# Fitting a nanobody to GreA

An acidic protein surface poses a chemical problem: a binder must shield its greasy patches from water while finding partners for the charges and backbone groups it covers. The target here is such a protein, the transcription elongation factor GreA from Actinomycetota.

Target sequence: MSETPEATWLTQEAYDRLASELEYLLTVARQDIAKKIQEAREEGDLKENGGYHAAKEEQGKIEARAARLENILANAVVGEARESNGVVEQGTVIKLTMNGSEMEFLLGSAEIAEGSDIEVYSPDSPIGTAIMGAKVGDTVSFFAPNGKEREIKILEVKNFLG

Starting nanobody: QVQLQESGGGLVQAGGSLRLSCAASGSTTSINEATWYRQAPGKQREWVATMIGEPFIDYASSVEGRFTLSRDNAKNTVYLQMNSLKPEDTAVYYCNLHIRGRSYWGQGTQVTVSS

Folding the sequences together gives this model.
């Protein structure tokens, strides 16, 4: 059984973008807000200083975002750009039909797709769950909550290049 | 960040109609999936209708033929048209939208159908 934390899959580009944001938060943003708090403190009574309270709130947001990014990056698994092996998995762009109507999307997350117009479906979504692990050429069934079956045929699988 | 605004609820007599709206603000991309749920006091939340992709739409048997789910991508809004309402439809209705791989929930809107 796996003892590792559940990993967040990221492209290298997404990882680098989040790492750069974390570096900015831990250095520039942290220092700037500390300076603003100090300046507000020097201007008078802290109880009635709206600038001080706003700066403290902003500080909290900076630290919360940084903590979230640290966790994401610590648990990230970074995928390299490679030729697709034809298997539906996180980080791939899927072309399929559902009852004959075509759909094309990235199976992944908003973090991976940042900057792109591509449609994104979560691996945890109903359609994502139904197709995970399927191969090009496979036909799989998608069952609606009311029990109706929809036929999915996998037409193409390729890696997302960001 | 994306925020959902639900509207269109209210009080209506049995046999009447309401149209619920669930609008996503702060997003420039299309809604991938939309689901409506409802919860009456003291009951578990129940599934009402789901729309996926090119609109494959499914309804709970209790509302099929009376409710219609639709989407307006230009407005980033989904609608639930509720016709031939019954007192049994009384509930708080919740919208769940999936946009770019993330799930968002509305706050709920009350629908009350009087006898």
């Amino acid at each position: 059984m796996s003892e590792t934390p559940e990993a967040t899959w990221l492209t290298q580009e997404a990882y680098d973008r989040l790492a750069s944001e974390l570096e900015y938060l831990l250095t520039v943003a942290r220092q700037d807000i500390a300076k603003k708090i100090q300046e507000a403190r020097e201007e008078g009574d802290l109880k009635e200083n709206g600038g001080y309270h706003a700066a403290k709130e902003e500080q909290g947001k900076i630290e919360a975002r940084a903590a979230r990014l640290e966790n994401i990056l610590a648990n990230a698994v970074v995928g390299e750009a490679r030729e697709s092996n034809g298997v539906v998995e996180q980080g791939t762009v899927i072309k399929l039909t559902m009852n004959g109507s075509e759909m094309e999307f990235l199976l992944g997350s908003a973090e991976i797709a940042e900057g792109s117009d591509i449609e994104v479906y979560s691996p945890d979504s109903p359609i994502g769950t139904a197709i995970m692990g399927a191969k090009v050429g496979d036909t799989v069934s998608f069952f609606a909550p009311n029990g109706k079956e929809r036929e999915i045929k996998i037409l193409e699988v390729k890696n997302f290049l960001g | 960040q994306v925020q959902l605004q639900e509207s269109g609820g209210g009080l209506v007599q049995a046999g009447g109609s309401l149209r619920l709206s669930c609008a996503a603000s702060g997003s420039t991309t299309s809604i991938n999936e939309a689901t409506w749920y409802r919860q009456a006091p003291g009951k578990q939340r129940e599934w009402v209708a789901t729309m996926i992709g090119e609109p494959f739409i499914d309804y709970a048997s209790s509302v099929e033929g009376r409710f219609t789910l639709s989407r307006d991508n230009a407005k980033n809004t989904v609608y639930l048209q509720m016709n031939s309402l019954k007192p049994e439809d009384t509930a708080v209705y919740y919208c769940n939208l999936h946009i770019r791989g993330r799930s968002y929930w509305g706050q709920g809107t009350q629908v009350t159908v009087s006898s």

Every structure and binding effect described here is computed, not measured. Numbering runs sequentially along each chain, without an antibody scheme. All mutations are in the nanobody, whose binding loops are CDR1, CDR2 and CDR3. Each round is compared with the parent, the best design so far.

## The three binding loops

Problem: In round 1, what follows from D58E/R100K, in CDR2 and CDR3?

Solution: The pair is predicted to impair binding, and no reliable pose emerges. In the parent, D58 forms a salt bridge with target R150, while R100 hydrogen-bonds to the backbone of target A113, S116 and I118. Both mutations preserve charge, so reach or hydrogen-bond geometry probably matters too.

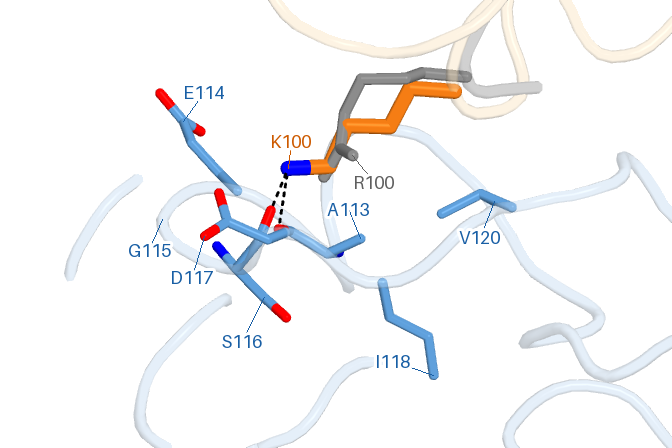
R100K beside target A113, S116 and I118, with the old side chain gray, the new one orange and the target's residues blue. Here and below, any dashes link polar atoms that lie close in one sampled model; the text follows the consensus of the predictions, so the two can differ.

Problem: How does N32G/P55V/H98W/G101A, spanning all three loops, fare in round 2?

Solution: It is predicted to bind far better and becomes the parent. G32 trades asparagine's contacts for a backbone hydrogen bond to target Y121. Positions 55 and 98 previously made no lasting contact. Now V55 bonds through its backbone to target N99 and rests on S101 and M103, while W98 covers target S122 and D124 through P126. A101 nestles against target S109 and V120 through S122. The added packing plausibly outweighs a few lost contacts, though no mutation can be credited alone.

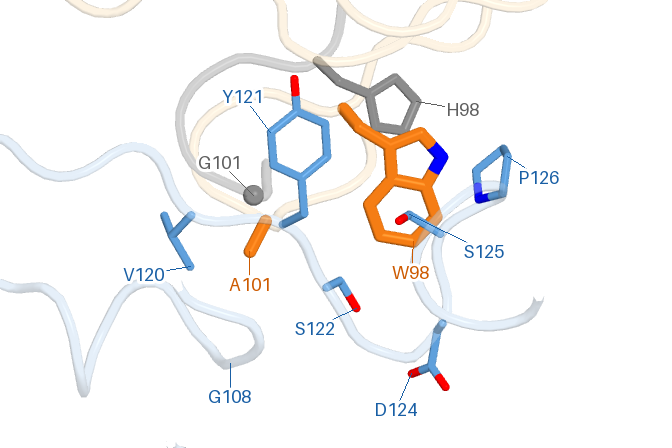
G101A and H98W with target V120, Y121, S122, D124, S125 and P126.

Problem: Round 3 brings S30R/G32A/I52L/F56Y to CDR1 and CDR2. What is the effect?

Solution: The calculation strongly disfavors it and cannot place the nanobody with confidence. The parent's I52 fits against target M98, M103 and I127, and F56 against target M98, N99 and R150. Leucine's different branching or a methyl at position 32 could disturb the fit, but the cause is unresolved.

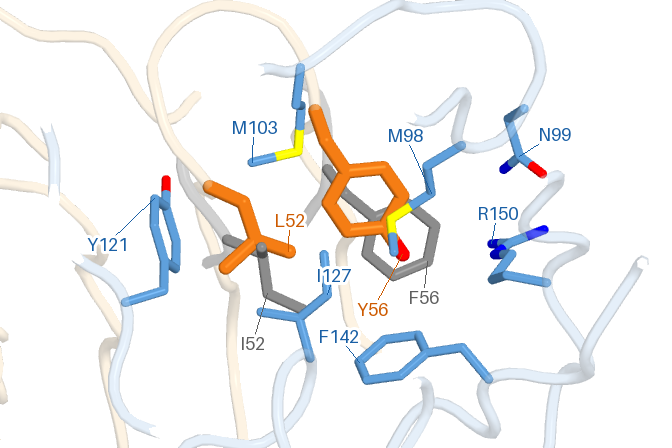
I52L and F56Y among target M98, M103, I127, F142 and R150.

Problem: What does Y59R, in CDR2, do in round 4?

Solution: It is predicted to be very harmful. Y59 only grazes target N146, whereas R59 gains a backbone hydrogen bond to it, and I52 reaches target Y121. However, A101 loses its packing on target V120 and Y121, and R102 on target A110. A local gain may thus cost fit in distant CDR3.

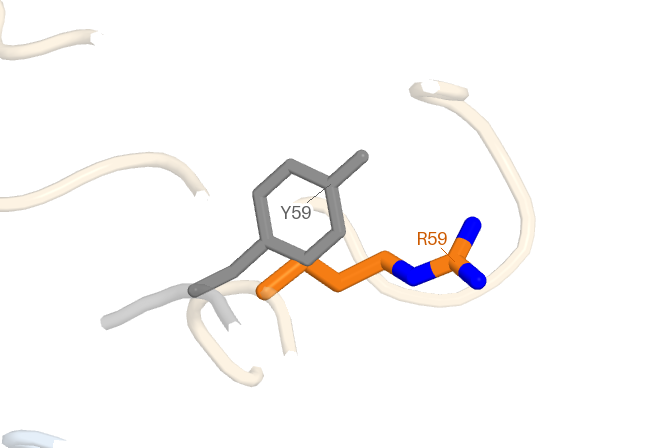
Y59R, with no target residue close enough to be drawn.

## Around the target's Y121 loop

Problem: Round 5 pairs mutations in CDR1 and CDR2, E33F/V55H. How do they compare with the parent?

Solution: Predicted binding is much worse, with no trustworthy pose. E33 lies against target Y121, P126 and I127, hydrogen-bonding to S125 and the I127 backbone. Phenylalanine may be too bulky there, or histidine may fit poorly where V55 meets target M103.

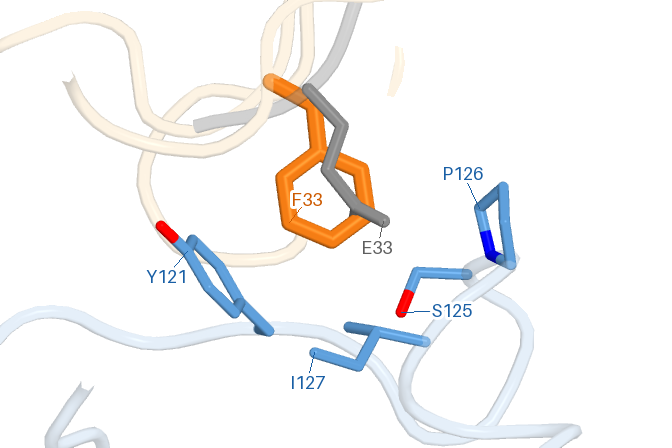
E33F near target Y121, S125, P126 and I127.

Problem: What becomes of T50H/D58E/R100V/R102Y, across CDR2 and CDR3, in round 6?

Solution: It is heavily disfavored by the calculation, and its placement is uncertain. T50 has no persistent contact to lose. Valine, however, cannot supply R100's side-chain hydrogen bonds, nor tyrosine R102's salt bridge to target E111. Removing both positive charges is a plausible liability on this acidic stretch.

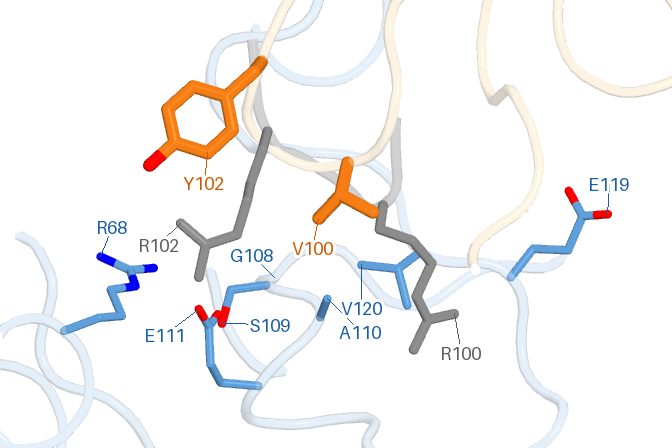
R100V and R102Y near target R68, A110, E111 and V120.

Problem: In round 7, how does G32R/F56Y/R100I/A101L affect the complex?

Solution: The set is predicted to impair binding severely. R32 does contact target E119, V120 and Y121, and Y56 lies on target M98, F142 and R150. But I100 only packs on target A110, L101 loses target V120 and Y121, and R102's salt bridge disappears. The reduced CDR3 contact is a likely explanation.

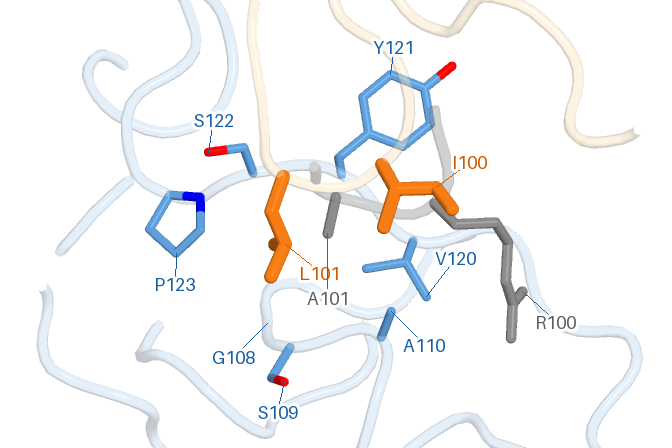
A101L and R100I beside target S109, A110, V120, Y121 and S122.

Problem: Round 8 introduces E33Y/V55L. What does the calculation say?

Solution: It disfavors the pair sharply and finds no dependable arrangement. Tyrosine puts a ring where E33 meets target S125 and I127, and leucine extends the side chain facing target S101 and M103. As in round 5, crowding at either site is possible.

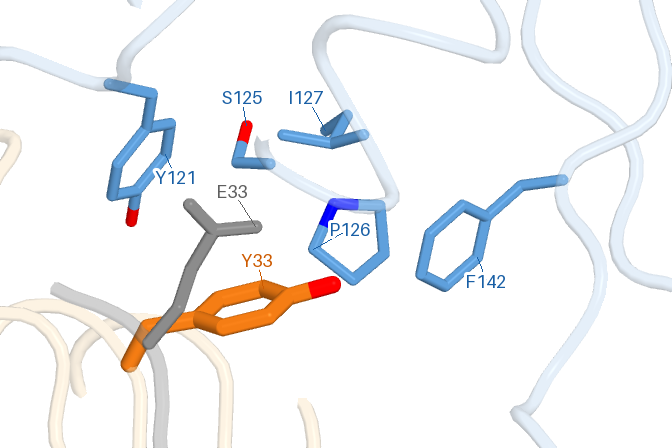
E33Y with target Y121, S125, P126, I127 and F142.

Problem: What about the methionines of round 9, G32M/R100M?

Solution: They are predicted to be very harmful together, leaving the pose unsettled. Methionine adds bulk where G32's backbone approaches target Y121. At position 100 it resembles arginine's greasy stem but lacks the tip that bonds to the target's backbone.

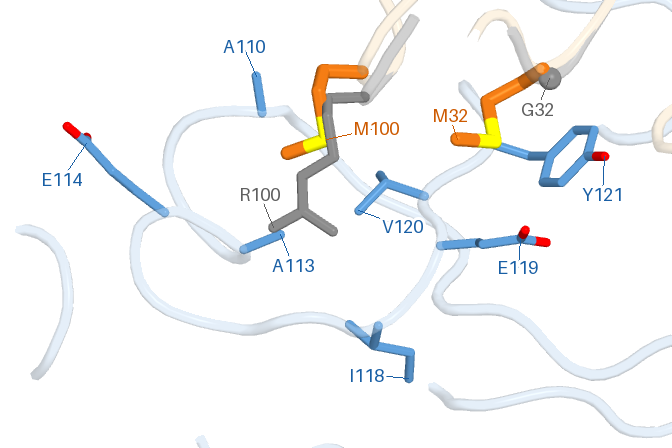
R100M and G32M near target A113, I118, E119, V120 and Y121.

Problem: How does round 10 turn out with E33W/R100A?

Solution: The variant is predicted to bind far worse, and no convincing complex forms. Tryptophan brings a still larger ring toward target Y121 and P126, while alanine removes the side chain that reaches target A113, S116 and I118. Either could be responsible.

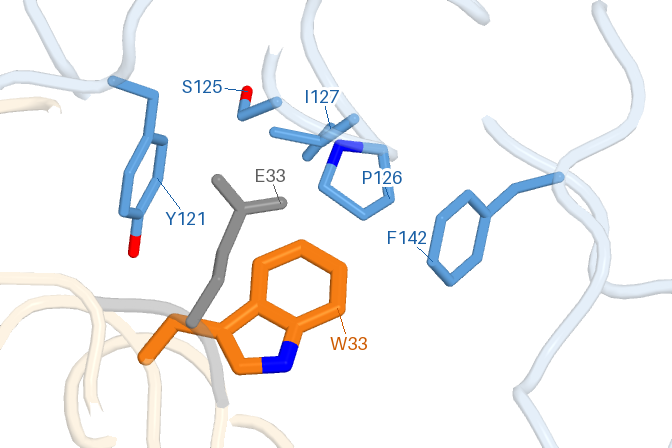
E33W beside target Y121, S125, P126 and I127.

Problem: Round 11 alters CDR1 and CDR2 with S30G/E33P/T50P/G53M. What results?

Solution: Predicted binding suffers greatly, and the pose is indeterminate. In the parent, S30 and G53 only brush target E119 and Y121 respectively, and T50 has no regular partner. Besides removing E33's contacts, the prolines restrict the backbone and might distort the loops.

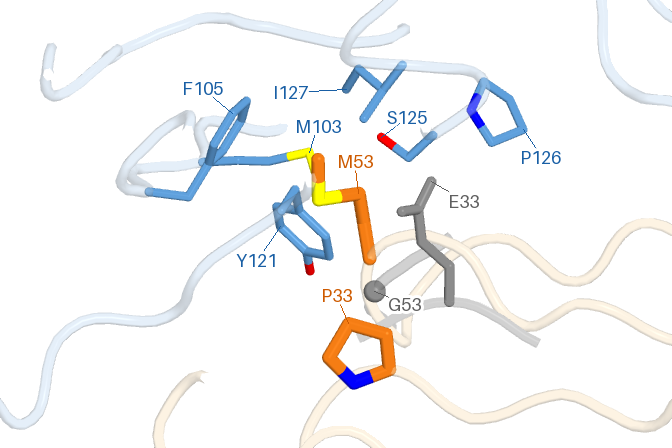
E33P and G53M near target M103, Y121, P126 and I127.

Problem: What is the outcome of E33I/S103E, in CDR1 and CDR3, in round 12?

Solution: The pair is predicted to improve binding and becomes the parent. I33 keeps only the packing on target Y121, giving up glutamate's hydrogen bonds, and R102 loses contact with target A110. Neither serine nor glutamate at nanobody position 103 steadily touches the target. The contacts do not explain the gain. Perhaps a compact hydrophobic group is cheaper to bury than a carboxylate, but I33 is not tested alone.

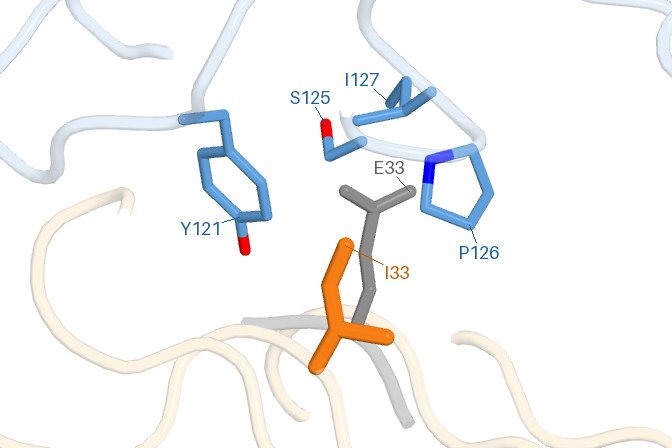
E33I against target Y121, S125, P126 and I127.

Problem: In round 13, how is D58E/W98Y/R100Y/R102Y judged?

Solution: The calculation disfavors it by a wide margin, and the pose shifts. E58 retains the salt bridge to target R150 and adds a hydrogen bond to N146. Of tryptophan's partners, Y98 keeps only target P126. Y100 turns to target G108, S109 and S122, while Y102 loses the bridge to target E111. These aromatics seem unable to reproduce the parent's CDR3 fit.

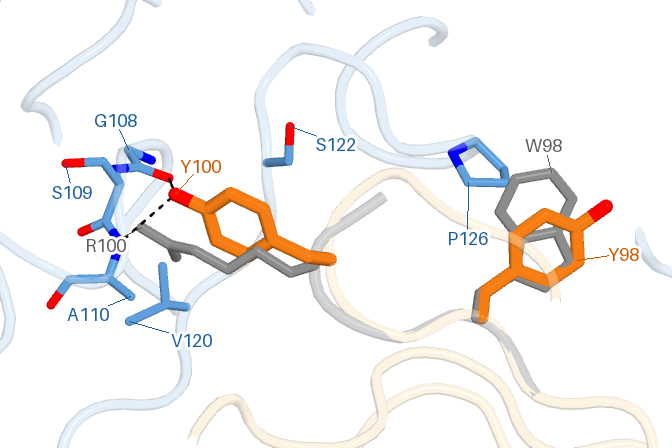
R100Y and W98Y near target G108, S109, S122 and P126, with the old binder laid onto the new pose.

## The target's strands and the adjoining loops

Problem: Round 14 changes CDR2 through G53V/F56L. How does it compare?

Solution: It is predicted to bind worse. L56 keeps target M98 and R150 but loses F142 and N99, and V53 finds no lasting partner. V55 gains contacts with target M98 and N99, while I52 loses target M103. Leucine may cover this patch less well than a ring, though G53V could contribute.

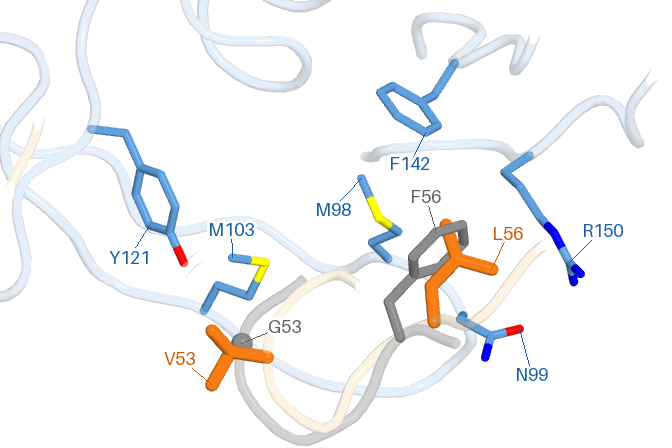
F56L and G53V with target M98, N99, Y121, F142 and R150.

Problem: What happens with I52A/R100V in round 15?

Solution: A large loss of binding is predicted, without a credible pose. I52 sits among target M98, M103, Y121, I127 and F142, where alanine would probably leave a gap. Valine also forfeits R100's hydrogen bonds to the target's backbone.

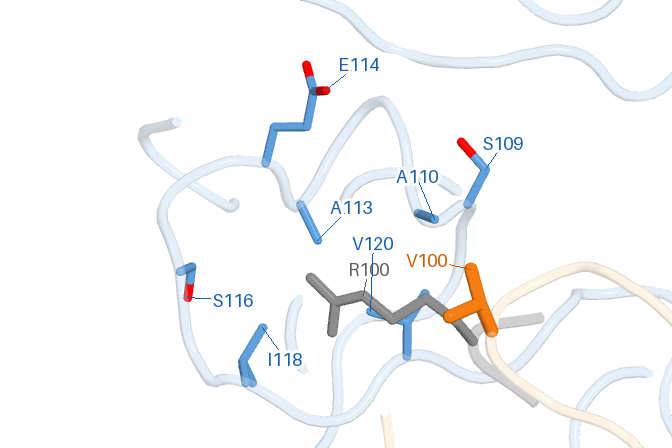
R100V near target A113, S116, I118 and V120, with the variant laid onto the earlier design's pose.

Problem: How does S30W/I33P/G53A/A101V, touching every loop, do in round 16?

Solution: It is predicted to be highly harmful, and the docking is unresolved. Positions 30 and 53 contribute little contact beforehand. Proline could bend CDR1 where I33 meets target Y121, and valine could overfill A101's space beside target S109 and V120.

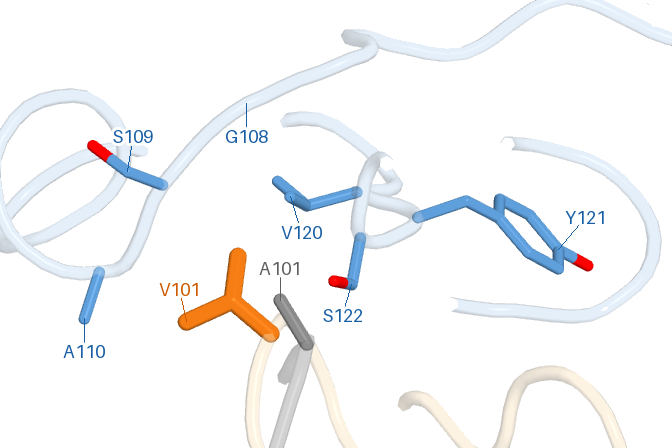
A101V beside target S109, V120, Y121 and S122.

Problem: What does F56Y do by itself in round 17?

Solution: It is favored by the calculation and becomes the parent. Y56 keeps target M98, F142 and R150 but leaves N99. V55 gains packing on target M98 and a backbone hydrogen bond to N99, yet it does so in round 14 too, so the contacts give no clear explanation. The result suggests that other mutations drive the losses in rounds 3 and 7.

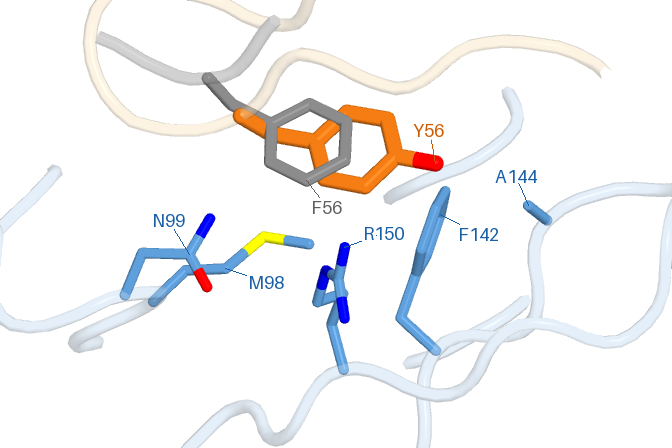
F56Y among target M98, N99, F142, A144 and R150.

Problem: In round 18, what comes of I33R/V55T/R100L/R102V?

Solution: Binding is predicted to be much worse, in a different pose. R33 pairs with target E21 and E114 but lies near target R17 and R65. L100 moves to target Y24, A29, E58 and I62, while T55 and V102 make little or no contact. The new contacts apparently fail to compensate for leaving the original site.

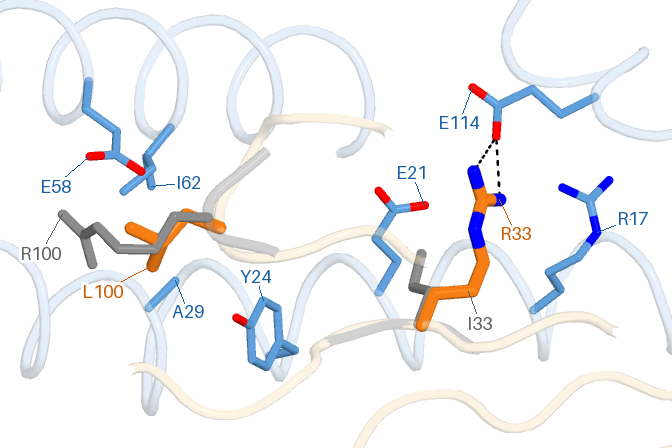
R100L and I33R near target R17, E21, Y24, E58 and E114, with the old binder laid onto the new pose.

## The whole interface

The best design comes from round 17 and carries N32G/E33I/P55V/F56Y/H98W/G101A/S103E. It is predicted to bind far better than the starting nanobody, with a confidently modelled interface.

Final sequence: QVQLQESGGGLVQAGGSLRLSCAASGSTTSIGIATWYRQAPGKQREWVATMIGEVYIDYASSVEGRFTLSRDNAKNTVYLQMNSLKPEDTAVYYCNLWIRAREYWGQGTQVTVSS

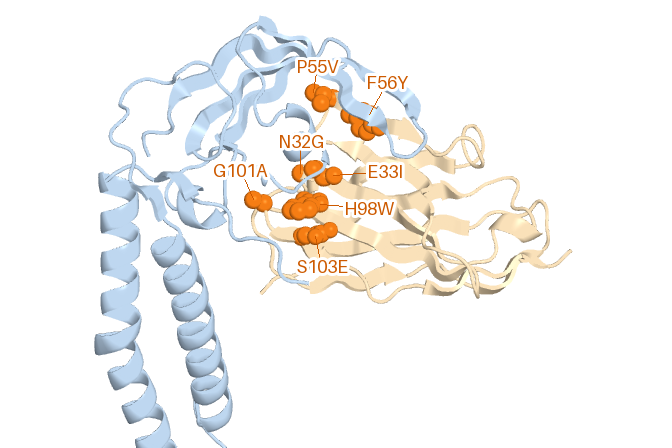
The final complex, with the target pale blue, the binder pale orange and the side chains that differ from the start as orange spheres.

The predictions favor close packing along the target's Y121 loop: tiny G32 and A101, compact hydrophobic I33, and the broad ring of W98 over target S122, D124 and S125. On the target's hydrophobic patch of M98, M103, I127 and F142, they favor branched I52 and V55 alongside an aromatic at 56, with tyrosine preferred to phenylalanine.

The favored designs also retain R100, which bonds to the backbone of target A113 and I118, and R102, which pairs with target E111. Opposite charges serve the other edge, where nanobody D58 and E64 meet target K148 and D58 also meets R150. Nearby, framework W47 rests on target A144 through N146.

The calculations argue against Y59R and against combinations that replace R100, enlarge positions 32 or 101, shrink I52, or put an aromatic, proline or arginine at 33. Only Y59R and F56Y are tested singly, so the other preferences remain inferences from grouped mutations.